Interviewer: The starting design is a nanobody against a Streptomyces RelE family toxin, from a type II toxin-antitoxin system.

Target: MPLVLSRAAARALQRLERSDAREHARIREHLAEIEADPTGRHSTALVHLRGRRSRCGAWRLMYDLGDPIRVRTISHRRNAYAQKG

Starting design: QVQLVESGGSLVQPGGSLRLSCAASGRSFSSYAMGWFRQAPGKEREFVAAINRRGTYTNYADSAKGRFTLSRDNTKNTVYLQMNSLKPDDTAVYYCAAILFMVEDDYESAVRYWGQGTQVTVSS

The predicted pose of the binder on its target:
């Protein structure tokens, strides 16, 4: 299934490339996994129709199934306890 | 760093055909989506077409649909733009681009590397 990024997801990935090239490469590889197997074991169905979530380390990728698959957001999972300290 | 070198730009008559090539050197070509942009004199650079890294999905600007065909050969690190039924409005410098990912819009902002351009002139 071909995969496209929303404007927001593309900007997040661009910023990550500049700040953490290793993590950027890891997420690029994970996007290839989503493209090849969009509903595989890495993926969790969301409440709304066709919505999926996948994780790559501390990153969450939210996407919608379709032709093409649309990646809505790529965001860093925050540790709420670390932020309270 | 990735370097992109376009070739194949020339003068052609309206209704003619032309094939542009873009050769990549440096980092892995197969890691990028690839695209073509063009810039006519006095105009802003505009998106023409993009192809995903595996070559299984292409997106064309409305001005290119049905006339242009984008393909890639990952064994030769090369992207091709076949342009048919050329019109004077297609006159521009054509730029090859390495794109981080296919996007739903605003391909230019997703470009990581640009080629230097090849001139296409469609005139009688």
């Amino acid at each position: 299934m071909p995969l496209v990024l929303s404007r927001a997801a593309a900007r997040a990935l661009q910023r990550l490339e500049r700040s953490d090239a290793r993590e950027h490469a890891r997420i690029r590889e994970h996007l290839a996994e989503i493209e090849a197997d969009p509903t595989g074991r890495h993926s969790t169905a969301l409440v709304h129709l066709r919505g999926r979530r996948s994780r790559c380390g501390a990153w969450r990728l939210m996407y919608d199934l379709g032709d093409p698959i649309r990646v809505r957001t790529i965001s860093h999972r925050r540790n709420a306890y670390a932020q309270k300290g | 760093q990735v370097q992109l070198v376009e070739s194949g730009g020339s003068l052609v008559q309206p209704g003619g055909s032309l094939r542009l090539s873009c050769a990549a050197s440096g980092r892995s070509f197969s890691s990028y989506a690839m695209g073509w942009f063009r810039q006519a004199p006095g105009k802003e650079r505009e998106f023409v077409a993009a192809i995903n890294r595996r070559g299984t999905y292409t997106n064309y600007a409305d001005s290119a649909k049905g006339r242009f065909t984008l393909s890639r050969d990952n064994t030769k690190n090369t992207v091709y733009l076949q342009m048919n039924s050329l019109k004077p409005d297609d006159t521009a410098v054509y730029y090859c681009a390495a794109i981080l990912f296919m996007v739903e819009d605003d391909y230019e902002s997703a470009v990581r590397y640009w080629g230097q351009g090849t001139q296409v002139t469609v005139s009688s």

How does it sit?

Designer: Every structure and binding effect here is computed, not measured, and numbering is sequential along each chain, without an antibody scheme. CDR3 supplies most of the interface. Its M102 and E104 form backbone hydrogen bonds with the target's strand residue L5, while F101 lies against target L5 and L13. Binder E104, D105 and R112 make salt bridges to target R70, R7 and E17, respectively. From CDR2, Y57 rests on target P2 and P68.

Interviewer: That is our working design. Imagine a first trial differing only by R53->Y/Y57->I/D106->E. How would affinity compare?

Designer: Predicted affinity is far lower. Binder R53 and D106 only graze target A32 and R7 beforehand, so I suspect the loss of Y57, whose ring suits the target's prolines. But the variant has no reliable pose, and no substitution is isolated.

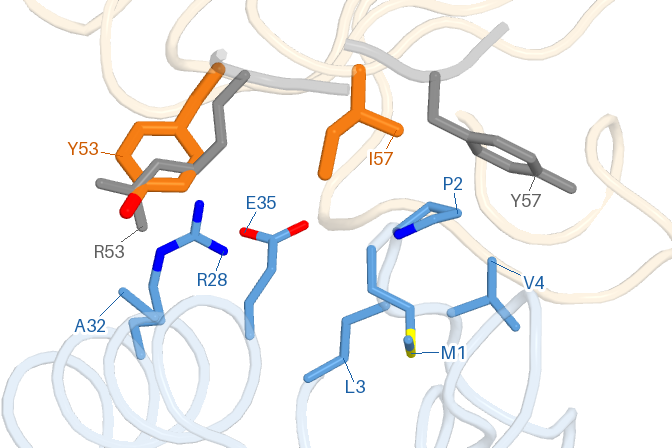
Y57->I and R53->Y near target P2, V4 and A32, with old side chains gray, new ones orange and target residues blue. Here and below, any dashes link polar atoms that lie close in one sampled model; only those that persist from model to model count as bonds in the text.

Interviewer: Is binding preserved, improved or reduced following S31->Y/E104->D/R112->G?

Designer: Reduced, in the prediction. In CDR1, Y31 adds packing and a hydrogen bond to target R28. However, the shorter D104 loses target S6 while keeping its salt bridge, and G112 gives up the bridge to target E17. Those losses may outweigh the gain.

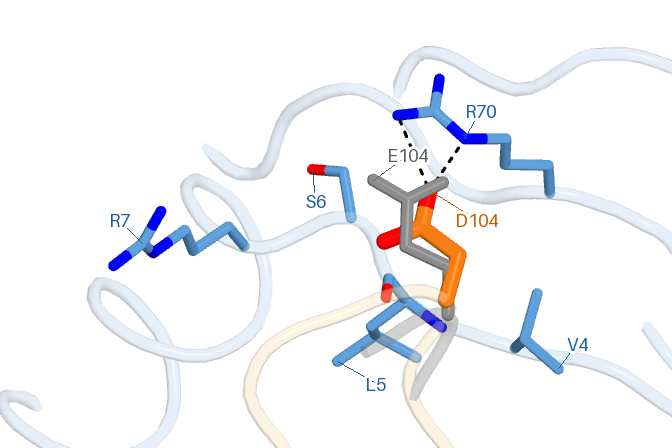
E104->D beside target L5, S6 and R70.

Interviewer: Rate R53->K as a modification to binding.

Designer: Most likely neutral, as modelled. Either positive side chain only brushes target A32 from CDR2, so little changes. The working design keeps R53.

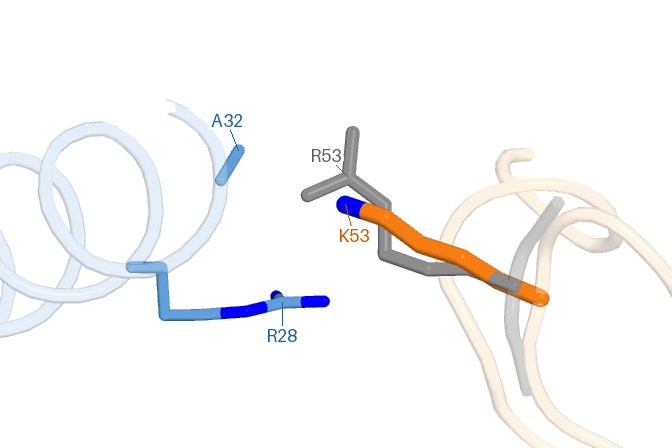
R53->K near target R28 and A32.

Interviewer: Does R54->T/E104->R make a better or a worse binder?

Designer: A worse one is predicted. R104 keeps the backbone bond to target L5, but puts a positive charge beside target R70 in place of a salt bridge. Repulsion is a plausible cause, although T54 also loses faint contacts with target E35 and A36.

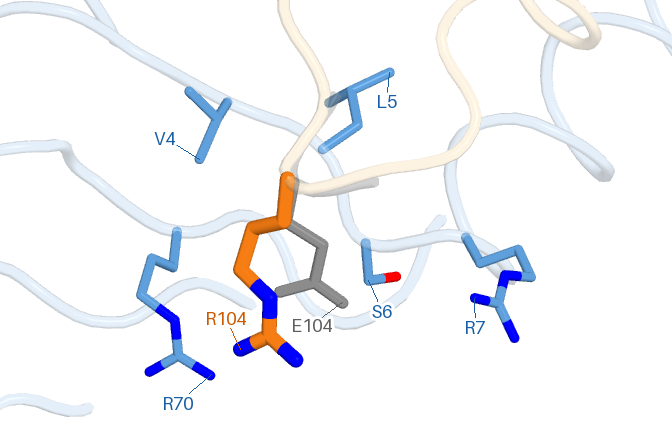
E104->R beside target L5, S6 and R70.

Interviewer: Suppose only F101->D changes. How does affinity compare?

Designer: Computed affinity is roughly unchanged. D101 still touches target L5 but loses L13, and binder R53 now sits near the similarly charged target R28. Putting a charge against leucines is usually costly, and the contacts don't explain this tolerance. F101 stays.

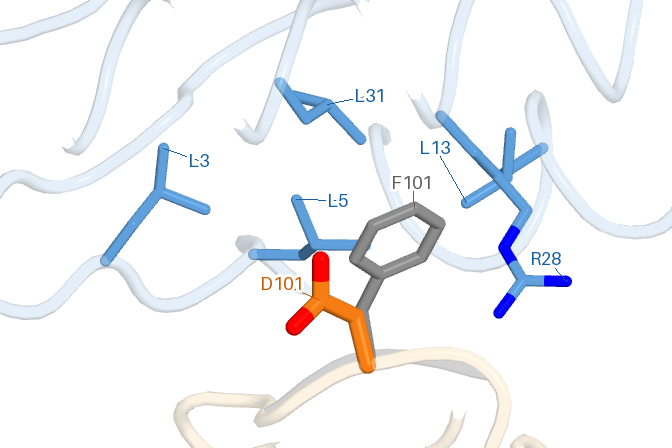
F101->D among target L3, L5, L13, R28 and L31.

Interviewer: Does Y32->H/Y57->D/R112->K preserve, improve or reduce binding?

Designer: It greatly reduces predicted binding, and the variant cannot be placed with confidence. Beforehand, binder Y32 skims target R28, Y57 covers the prolines and R112 pairs with target E17. Both trials replacing Y57 fare very badly, which suggests its ring matters, though each includes other substitutions.

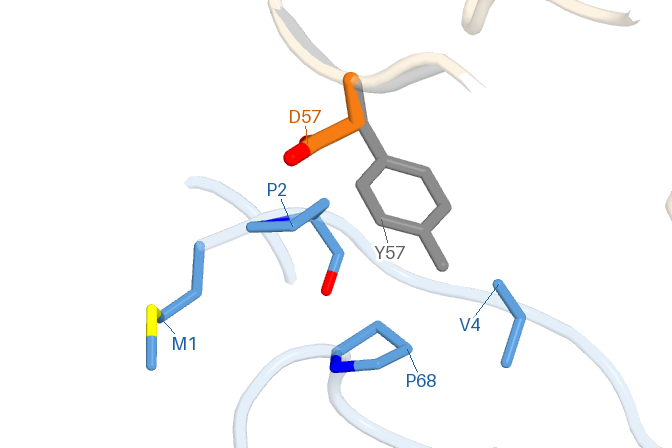
Y57->D, with the variant laid onto the earlier pose, near target P2, V4 and P68.

Interviewer: How do you rate A110->L/V111->Y?

Designer: Beneficial, by the prediction, and both enter the working design. In CDR3, A110 hardly reaches target Q14, whereas L110 lies against A10 and R11 on the target helix. Position 111 makes no lasting contact either way, so the larger nonpolar side chain at 110 is the likelier contributor, though an indirect effect of Y111 is possible.

Elsewhere, binder R53 gains a salt bridge to target E35, and binder F101 and Y107 reach target L3 and R7, respectively. Binder S31, M102 and D105 lose their respective links to target R28, V4 and R7.

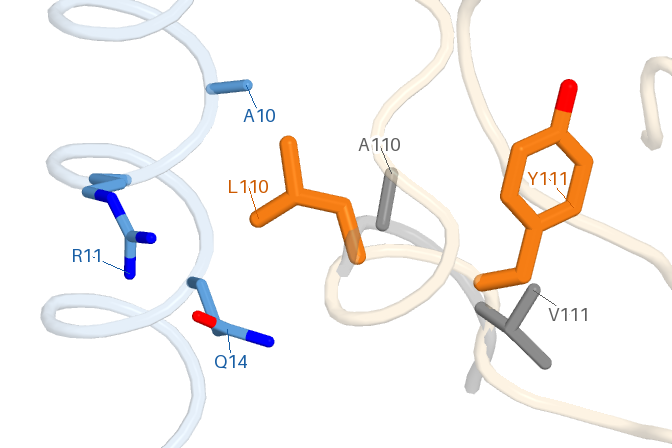
A110->L and V111->Y with target A10, R11 and Q14.

Interviewer: Is the binder better or worse with F101->L/V103->M?

Designer: Worse, as computed. In the working design, F101 touches target L3, L5, L13, R28 and L31, and leucine retains only L5. M103 meets target A10 just as valine does. The reduced coverage may be responsible, despite new contacts from binder M102 and E104 to target V4.

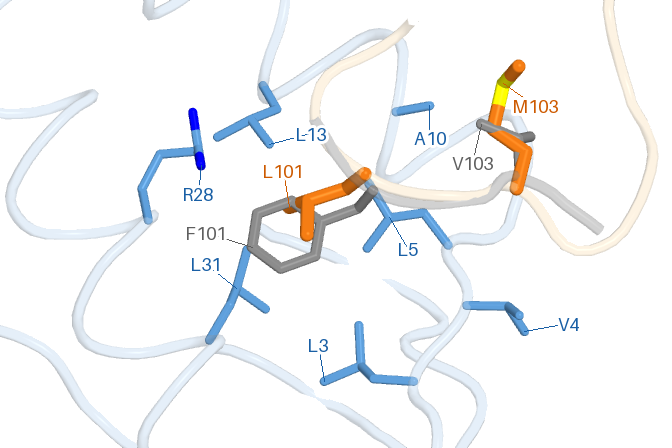
F101->L and V103->M among target L3, L5, A10 and L31.

Interviewer: Picture the working design with just R112->N. What happens to affinity?

Designer: It is expected to be comparable. The neutral N112 loses the salt bridge and scarcely reaches target E17, while binder Y107 gains a hydrogen bond to target R7. The bridge seems dispensable, or its loss is offset. R112 remains.

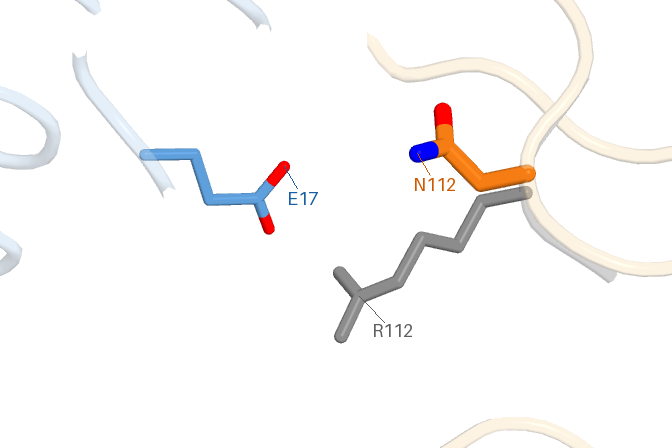
R112->N beside target E17.

Interviewer: Following F101->L/Y107->F, is binding preserved, improved or reduced?

Designer: Modelled binding is reduced. F107 still rests on target R7, but L101 keeps only target L5 and L31. Binder R53 also loses its bridge to target E35, and binder L110 leaves target A10. Leucine may fit poorly at 101, though the earlier tolerance of aspartate argues against a simple size rule.

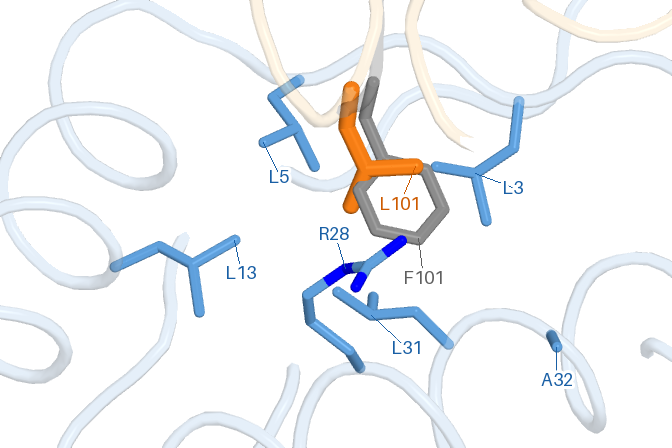
F101->L among target L3, L5, L13, R28 and L31.

Interviewer: Rate L100->E/F101->L/L110->V for binding.

Designer: Very harmful, according to the prediction. L100 lies against target R28, whereas E100 puts a negative charge near target E17. L101 again covers less surface, while V110 retains its helix contacts and adds a backbone hydrogen bond to target Q14. Repulsion may compound the lost packing.

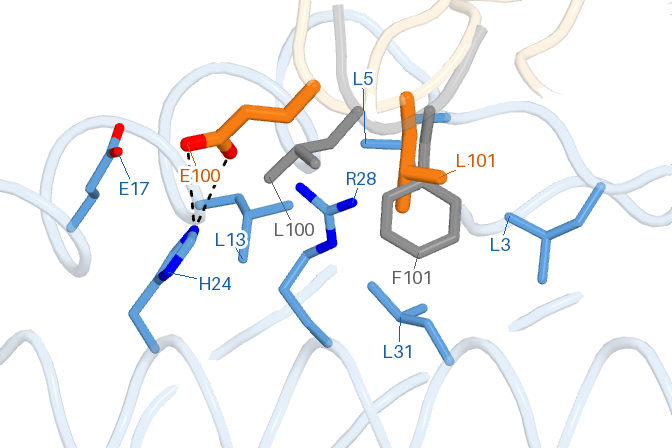
L100->E and F101->L near target L5, E17, R28 and L31.

Interviewer: Would M102->F turn this into a better or a worse binder?

Designer: A far worse one, in predicted terms. F102 keeps the backbone bond to target L5 and adds contact with target V4, while binder E104 loses target S6. That hardly explains so large a drop. Perhaps a rigid ring fits beside the strand less well than flexible methionine.

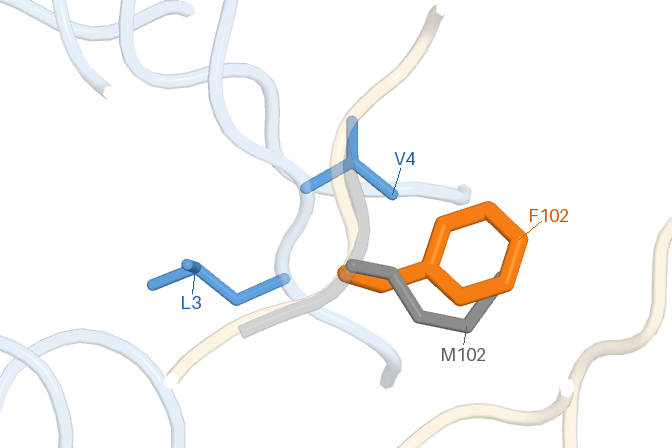
M102->F beside target L3 and V4.

Interviewer: Imagine a version with S31->D/M102->F/V103->T. How would its affinity compare?

Designer: Far lower affinity is expected. D31 gains a salt bridge to target R28, but polar T103 only grazes target A10, where valine sits snugly. Binder Y57 and L110 lose target P68 and A10, respectively. F102 again meets target V4, and since it causes a large drop alone, the other substitutions are hard to judge.

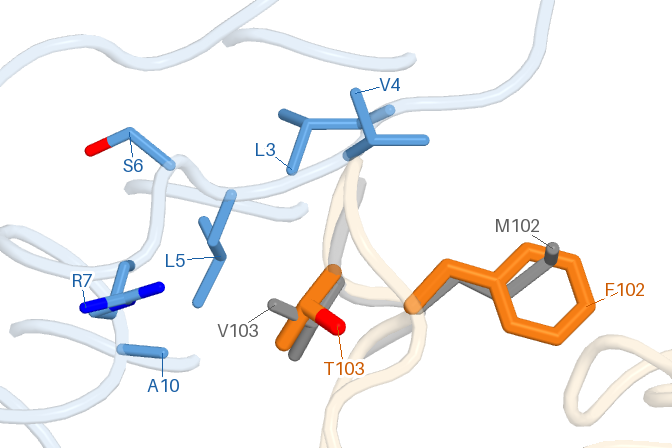
M102->F and V103->T near target V4, L5 and A10.

Interviewer: Is binding preserved, improved or reduced by L110->F?

Designer: Predicted binding is improved, and F110 joins the working design. It keeps leucine's contacts with target A10 and R11 and extends to R7 and Q14. A broad ring probably suits this helix face, where a small alanine lies among long side chains. Binder D105 also regains its bridge to target R7, and binder V103 reaches target L5, though F101 loses target L13.

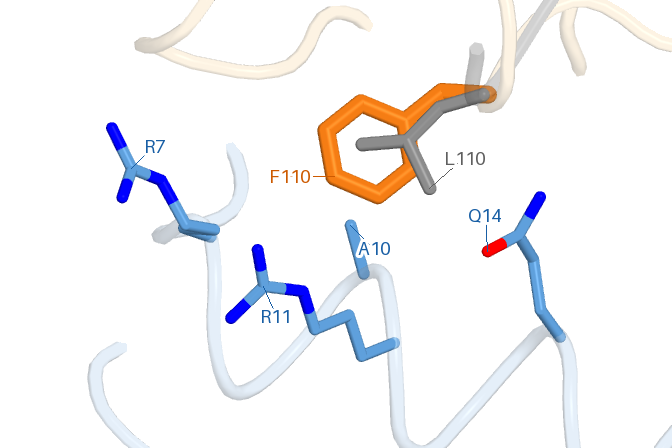
L110->F against target R7, A10, R11 and Q14.

Interviewer: What is your rating of R54->N/L100->Y/R112->K?

Designer: Beneficial, as modelled, and all three carry forward. Y100 keeps target R28 and adds H24, both good partners for an aromatic ring. K112 preserves the salt bridge to target E17 and also lies against that residue, while N54 sheds marginal contacts with target M1 and E35. The added packing may explain the gain, but no single substitution can take the credit.

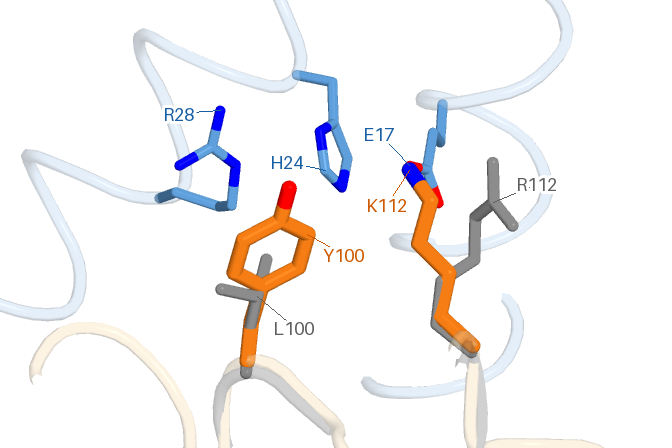
L100->Y and R112->K near target E17, H24 and R28.

Interviewer: Does Y100->L/F101->I give a better or a worse binder?

Designer: A worse one, by computation. L100 loses target H24, and I101 holds target L5 and L31 but loses L3 and R28. The two rings appear to cover this surface better than the branched side chains, though their shares cannot be separated.

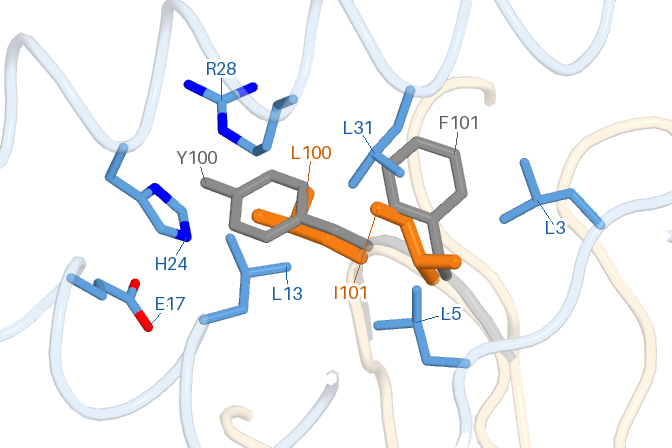
Y100->L and F101->I among target L3, L5, H24, R28 and L31.

Interviewer: If the only difference is N52->L/F101->L, how does affinity compare?

Designer: Predicted affinity is much lower. In CDR2, N52 lightly touches target P2 and E35, while L52 settles against P2. L101 loses target L3 and R28, and binder Y57 and Y100 lose target V4 and H24, respectively. The pair may disturb the seating of both loops.

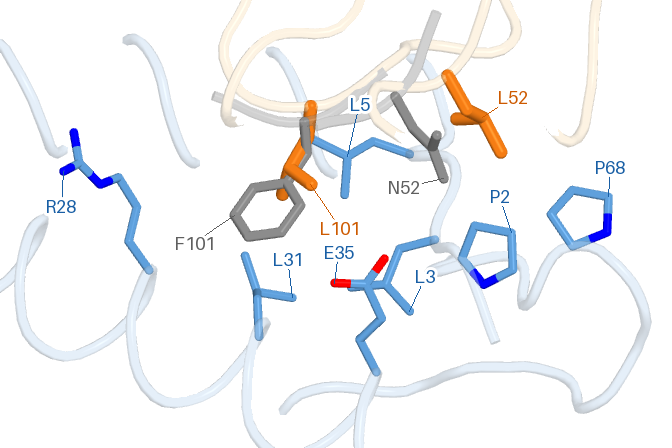
N52->L and F101->L near target P2, L3, L5, R28 and E35.

Interviewer: Which design is best overall?

Designer: The one carrying R54->N/L100->Y/A110->F/V111->Y/R112->K. Its predicted binding is far better than the starting design's, and its interface is modelled with confidence.

Final design: QVQLVESGGSLVQPGGSLRLSCAASGRSFSSYAMGWFRQAPGKEREFVAAINRNGTYTNYADSAKGRFTLSRDNTKNTVYLQMNSLKPDDTAVYYCAAIYFMVEDDYESFYKYWGQGTQVTVSS

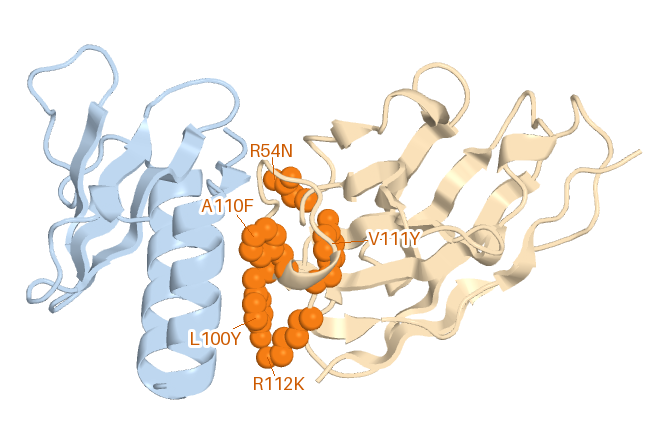
The final complex, with the target pale blue, the binder pale orange and side chains that differ from the start as orange spheres.

Interviewer: What does this target want from a binder?

Designer: The predictions favor a CDR3 that pairs its backbone with target L5 through positions 102 and 104, with methionine at 102 and glutamate at 104 facing target R70. Around that, they favor aromatic side chains. The clearest case is F110 on the target helix from R7 to Q14. Support for Y100 against target H24 and R28, and Y57 against the target's prolines, comes only from combined substitutions. The same holds for F101 among the target's leucines, where aspartate is tolerated in the starting design.

Binder R53, D105 and K112 complement target E35, R7 and E17, although the charge at 112 appears optional. The predictions argue against phenylalanine at 102 and, less directly, against leucine or isoleucine at 101, a negative charge at 100, a positive charge at 104, or replacing Y57.